Side-chain replacements in a minibinder against a mycobacterial TetR family regulator

The starting design was a 71-residue helical minibinder, modelled against a TetR family transcriptional regulator from Mycobacterium.

Starting design: SKEKIKKYKEKLKKQVEKLLEESKDDPESQEDLKEVKSILESDDDELFSKMLIWILLIIIKVGNKVKRRRQ

Target: MNRVDSENSVGAADFRRALALIQHGERGDEAAMRVVVDDEVIPADRLAQLIRATVSIFWQLVAQLCEPNEIAEIGQTLTQASALDEVDLDRDNRLVARMAMAQHGGEPGAEDEVLWDAAATPDGLVRLALTAAGVVSAMLPQLRTDVGRQLLNNLAMQALREENG

The predicted pose of the binder on its target:
Amino acid sequence: MNRVDSENSVGAADFRRALALIQHGERGDEAAMRVVVDDEVIPADRLAQLIRATVSIFWQLVAQLCEPNEIAEIGQTLTQASALDEVDLDRDNRLVARMAMAQHGGEPGAEDEVLWDAAATPDGLVRLALTAAGVVSAMLPQLRTDVGRQLLNNLAMQALREENG
Amino acid sequence: SKEKIKKYKEKLKKQVEKLLEESKDDPESQEDLKEVKSILESDDDELFSKMLIWILLIIIKVGNKVKRRRQ
């Protein structure tokens, strides 16, 4: 029950924002996505936690929507993408792939390295957040089914309850 | 560069054409690969870069389906 720890870790508000970002992305609503990451809306120091939350939701969705062989294919894809040359795949997409595999692998400090690399460029964390939501949508076409939409809605309602509780 | 992107697109197109031939009896794979092929044939390099992770996922998915049928 440490409120200070929630400020240094992913909290319910970060999950709420991440789910909103993903849902807006599924609707193709780029303007609404930009509002989520607007510096007058989100505290600048929460962008890293938004990115962590978005990638965490990606893996939660994968676990619930994908068979083991599909999970393996996703892992192979992200590993391959993270190793591509900058001419073949842009920096933001490569960083999303690295972030996803860093979180999935659980190596201490690996997520931080990605976030530091992103932060080293202007607006890098904003771009990484937006790109991460896009990759979730692109890699999980199941989100455009009734089951996938319901799962997203359930997660969003859960995050809202936890934030308000 | 544009020349390197063009060469990579051609490499992926060859893989997609091979998989289209090998997955003729799988309508899902055919539909997915045709979407991939459409993106690879476009002149829009920005779209290619944004969709590349998904393109790779489809190629790997279909490749594994073809491999499993042969086993």

Binder helix 3 formed most of the interface. Its I53, W54 and L57 lay against a largely nonpolar target surface including I74, A81, A138 and M139, while its K61, N64 and R68 gathered around target E73. Helix 1 reached an acidic target loop around V87. All structures and binding effects described here were computed rather than measured, and may be mistaken. Each variant was compared with its parent, the best design up to that point.

1. Binder K4, in helix 1, rested against target V87. With K4→S, predicted affinity was lower. No reliable pose emerged, but losing a positive charge near the acidic loop may have been responsible.

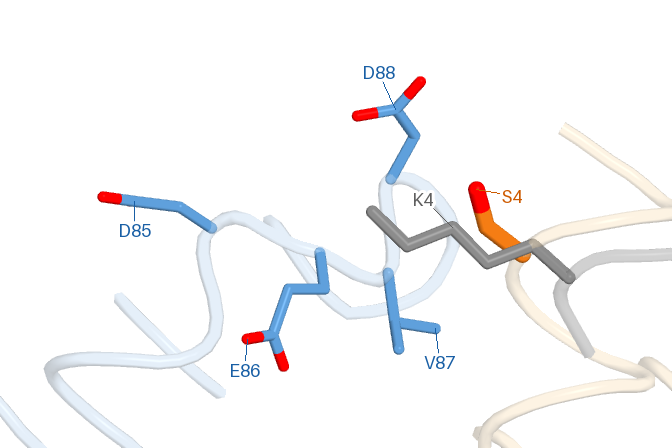
K4→S near target D85, E86, V87 and D88, with the old side chain in gray, the new one in orange and target residues in blue. Dashes in these pictures mark polar contacts in a single prediction; the discussion ignores those that don't recur across predictions.

2. L52→I altered a helix 3 leucine touching target L84 and L89. The variant ranked better and became the parent. I52 met target N93, while binder I5 and F48 reached target L89 and binder K11 formed a salt bridge with target E86. Although some other loop and helix contacts were lost, the change in branching may have seated the binder more favorably.

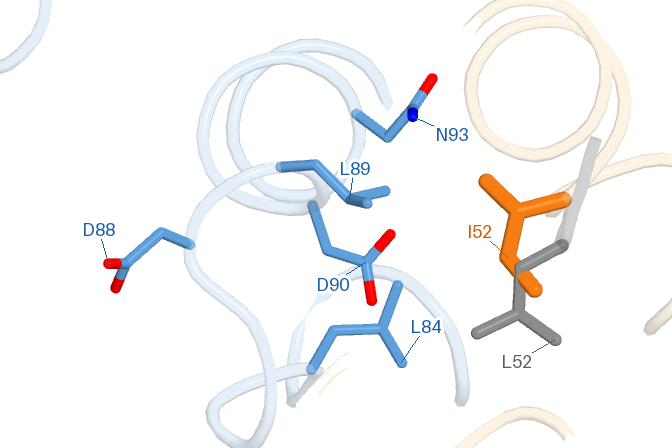
L52→I among target L84, L89, D90 and N93.

3. Y8→F removed the hydroxyl from a helix 1 tyrosine lying against target L84 and V87. The modelled interaction became far weaker, with no dependable pose. A polar ring tip may suit the acidic loop, although the parent showed no hydrogen bond from it to the target.

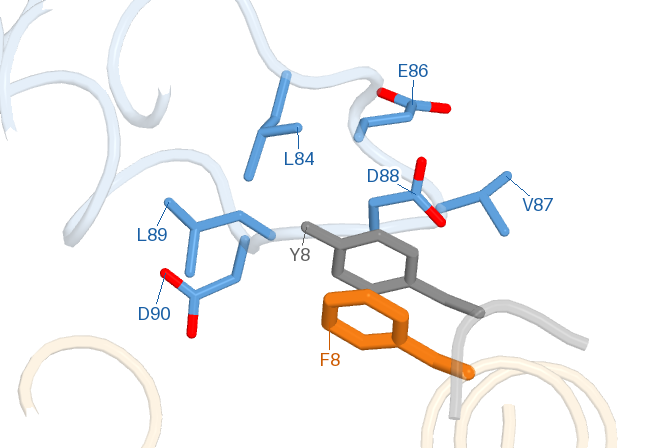
Y8→F beside target L84, E86, V87 and D88.

4. S49→L replaced a helix 3 serine whose backbone hydrogen-bonded to target N93. It underperformed greatly in silico and could not be placed with confidence. Leucine retains the same backbone, so crowding by the larger side chain seemed the likelier cause.

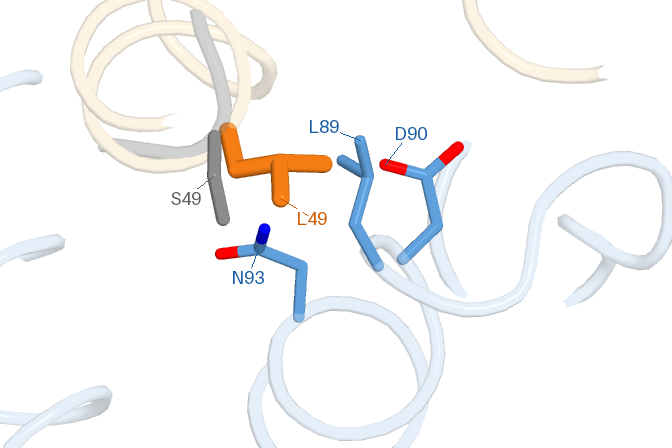
S49→L overlaid on the parent's pose, near target L89, D90 and N93.

5. W54→Y, I60→E and K61→R were combined in helix 3, where the tryptophan had touched target A138, the isoleucine Q76 and T77, and the lysine E73. The ranking was about the same, and the parent was kept. Y54 still met target A138, E60 retained only Q76, and R61 formed a salt bridge with E73. Either each replacement was tolerated or their effects cancelled.

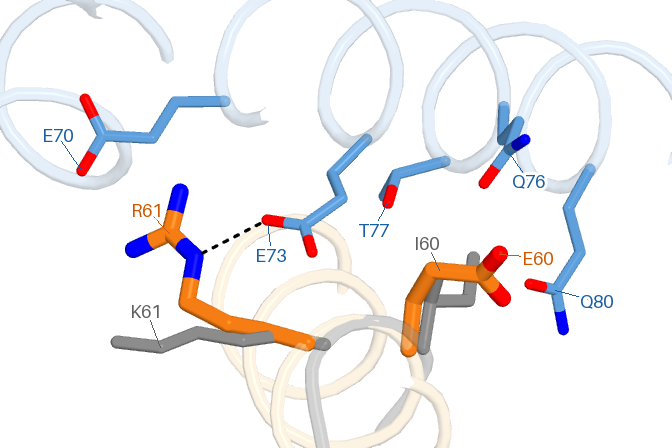
I60→E and K61→R facing target E73, Q76 and T77.

6. K61→H changed only the lysine beside target E73. Predicted affinity was far lower, and the pose was uncertain. Histidine is shorter and mostly uncharged at neutral pH, so it probably complemented the glutamate poorly.

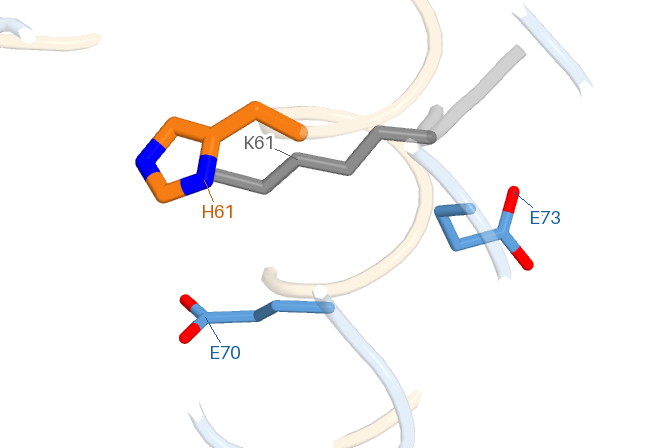
K61→H near target E70 and E73.

7. Y8→L put an aliphatic side chain in place of the ring against target L84 and V87. This variant ranked worse. L8 retained V87 but not L84, and binder K50 lost its salt bridge to target E30. Reduced coverage of the loop may have contributed, though the contacts did not explain why phenylalanine had fared worse still.

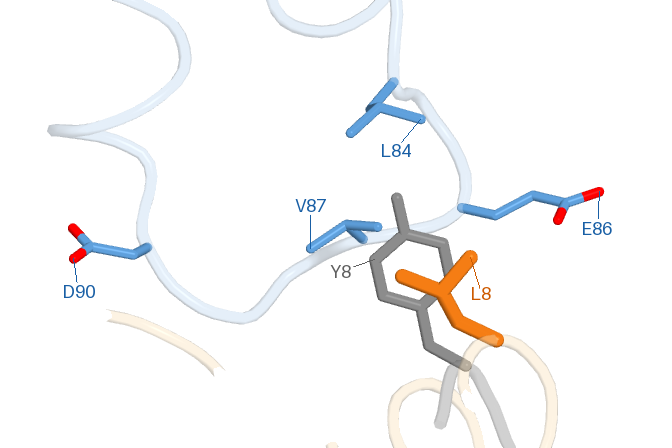
Y8→L beside target L84, E86 and V87.

8. K61→G removed the side chain that lay along target E73. The modelled interface deteriorated sharply, leaving no trustworthy pose. As with histidine, loss of charge was a plausible cause, and glycine may also have loosened the helix.

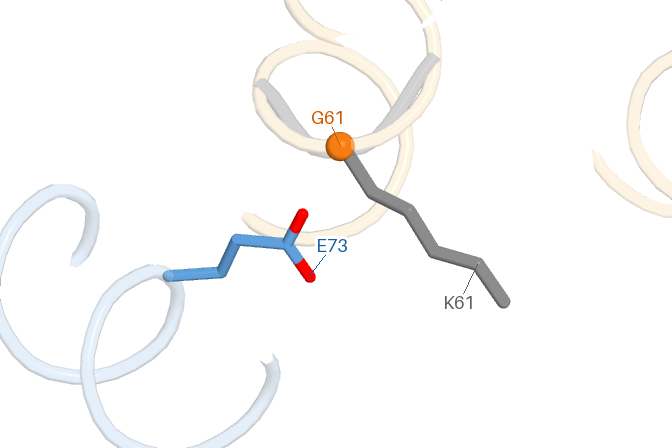
K61→G overlaid on the parent's pose, beside target E73.

9. K4→D reversed the charge of a lysine that only grazed target E86 and V87 in this parent. The variant ranked far worse and had no well-defined placement. Together with the serine result, this suggested an electrostatic role, with aspartate repelled by the acidic loop.

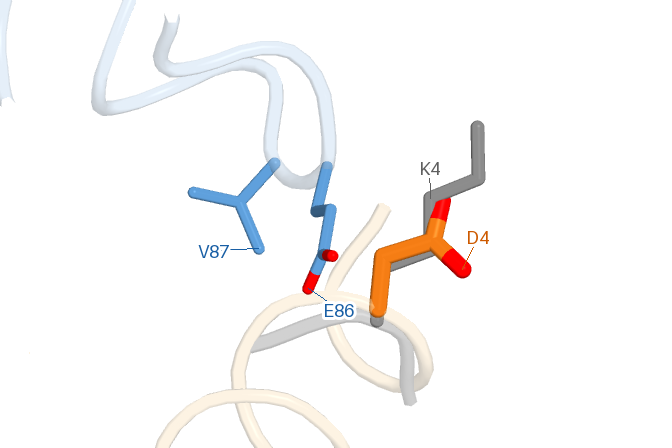
K4→D overlaid on the parent's pose, near target E86 and V87.

10. L57→Y enlarged a central helix 3 residue in contact with target E73, I74, T77 and M139. Predicted affinity was far higher, and the replacement was carried forward. Y57 kept the same partners, binder W54 reached target M139, and binder S49 and N64 gained hydrogen bonds to target N93 and E73, respectively. The ring probably filled this site more fully, with a hydroxyl compatible with its polar edge.

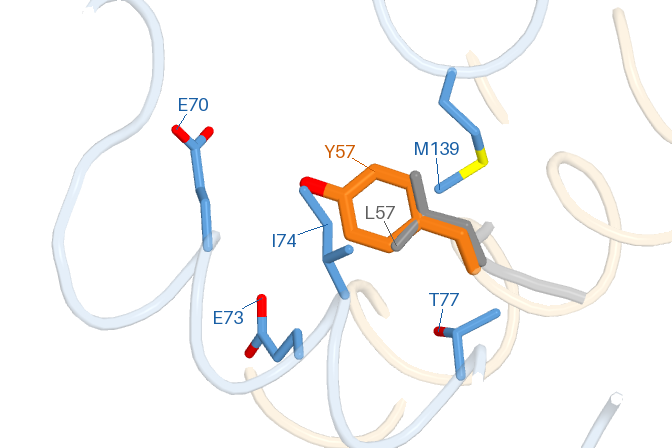
L57→Y among target E73, I74, T77 and M139.

11. I52→S, Y57→Q and R68→H were made together. The isoleucine had touched target N93, the tyrosine had occupied the site around target I74 and M139, and the arginine had formed a salt bridge with target E73. The combination underperformed severely in silico, without a credible pose. It gave up both nonpolar surface and charge, and their separate costs could not be resolved.

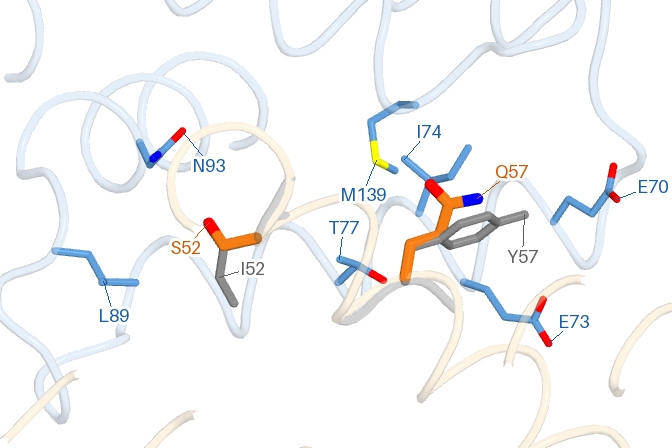
Y57→Q and I52→S overlaid on the parent's pose, with target I74, T77, L89, N93 and M139.

12. K61→R, N64→F and R68→P altered the residues surrounding target E73, of which the asparagine also hydrogen-bonded to target Q76. The modelled interaction grew much weaker. R61 and F64 remained against E73, but the asparagine's hydrogen bonds were gone and P68 made no lasting contact. Lost polar pairing or helix disruption by proline could each have contributed.

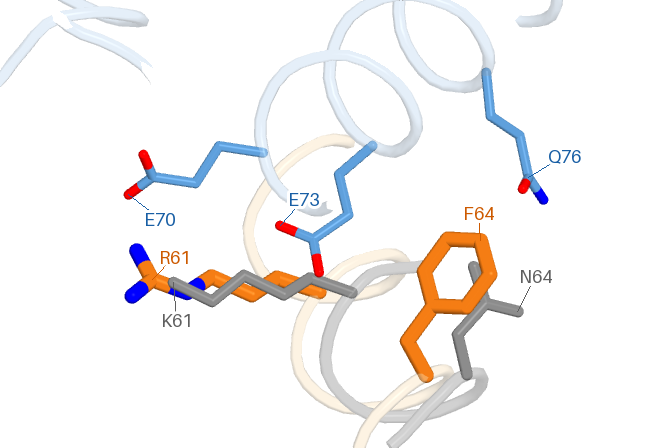
N64→F and K61→R near target E70, E73 and Q76.

13. V36→A, I52→L and R69→A combined a return to leucine, where isoleucine had touched target N93, with two replacements at positions lacking steady target contact, in helices 2 and 3. The variant outperformed its parent in silico and succeeded it. L52 met target L84, while neither alanine engaged the target. Because isoleucine had earlier been preferred, the gain may have come from the helix-favoring alanines or from a different fit once Y57 was present.

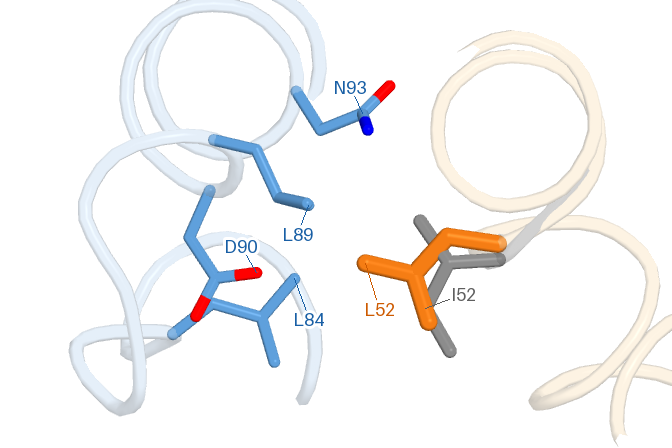
I52→L among target L84, L89, D90 and N93.

14. R68→K substituted another basic residue for the arginine paired with target E73. Predicted affinity was essentially unchanged, and the parent stood. K68 made no persistent contact, suggesting that this salt bridge near the binder's end contributed little.

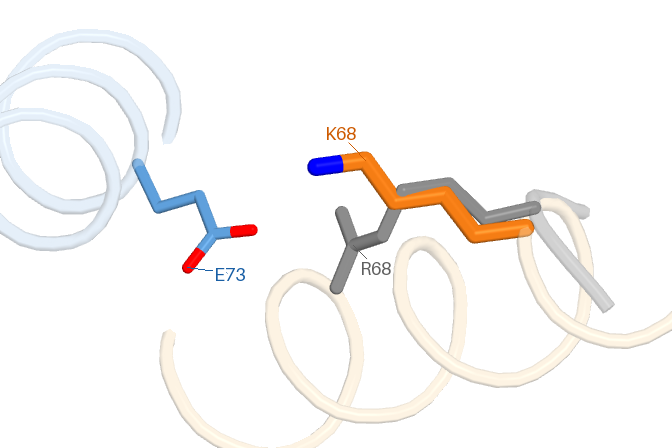
R68→K with target E73.

15. I60→L exchanged isomers at a position touching target E73, Q76 and T77. The variant ranked about level with the parent and was not adopted. L60 kept E73 and Q76 but lost T77, and binder K61 no longer rested on E73. Exact packing here appeared to matter little.

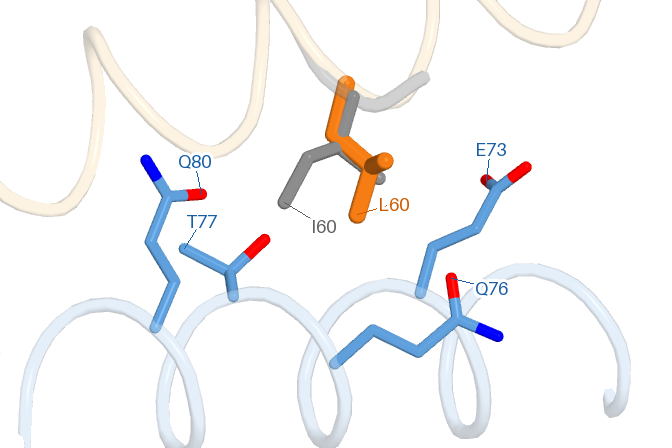
I60→L facing target E73, Q76, T77 and Q80.

16. K11→N, M51→E and L52→F replaced a lysine salt-bridged to target E86, a methionine against target A138 and a leucine against target L84. The modelled interface deteriorated greatly. The salt bridge vanished, E51 only brushed A138, and F52 touched L84 and N93, while binder Y8, W54 and L56 each lost contact with a nonpolar partner. Lost charge pairing, an acid beside a nonpolar patch and crowding were all possible causes.

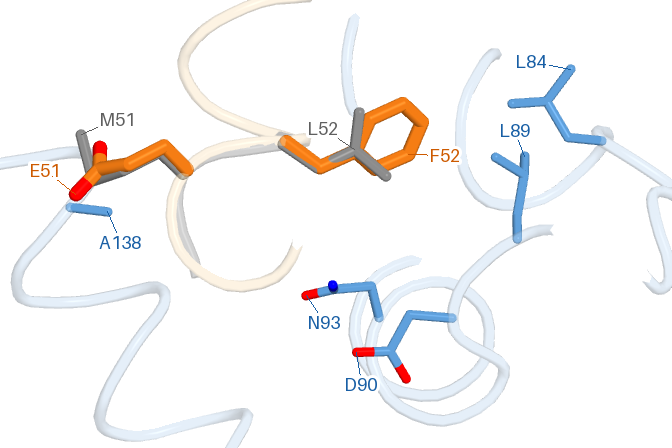
L52→F and M51→E near target L84, L89, N93 and A138.

The best design was variant 13, which ranked far better than the start and had a confidently predicted interface. With position 52 restored to leucine, it differed from the start by V36→A, L57→Y and R69→A.

Final design: SKEKIKKYKEKLKKQVEKLLEESKDDPESQEDLKEAKSILESDDDELFSKMLIWILYIIIKVGNKVKRARQ

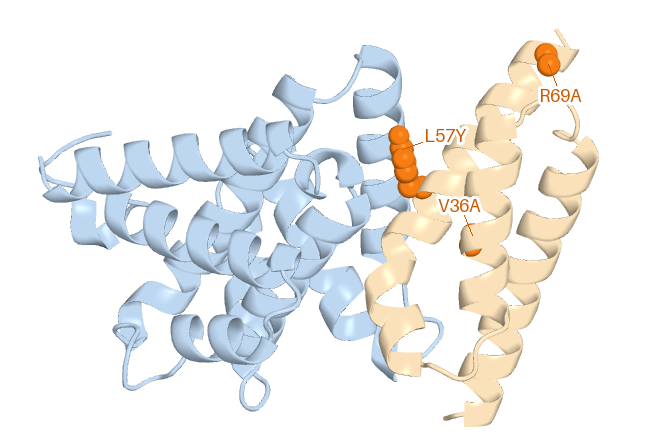
The final complex, with the target in pale blue, the binder in pale orange and side chains differing from the start as orange spheres.

Overall, the predictions favored a binder with a nonpolar helix 3 face flanked by positive charge. Tyrosine at binder position 57, against target E73, I74, T77 and M139, gave the clearest gain. Binder M51, I53 and W54 covered the target patch around A138 and M139, and binder L52 and L56 met target L84, although I53 and L56 were never varied. Position 52 suited leucine or isoleucine depending on context, and position 49 favored a small residue beside target N93. In helix 1, the predictions favored tyrosine at position 8 and lysine at position 4 near the acidic loop, where binder K11 also paired with target E86. Beside target E73 they favored a long basic side chain at position 61, whereas positions 60 and 68 tolerated conservative replacements. They disfavored an acid at position 4, phenylalanine or leucine at 8, bulk at 49 and loss of charge at 61. Polar replacements within the nonpolar face, and phenylalanine at 64 with proline at 68, also fared poorly, though they were tested only in combinations.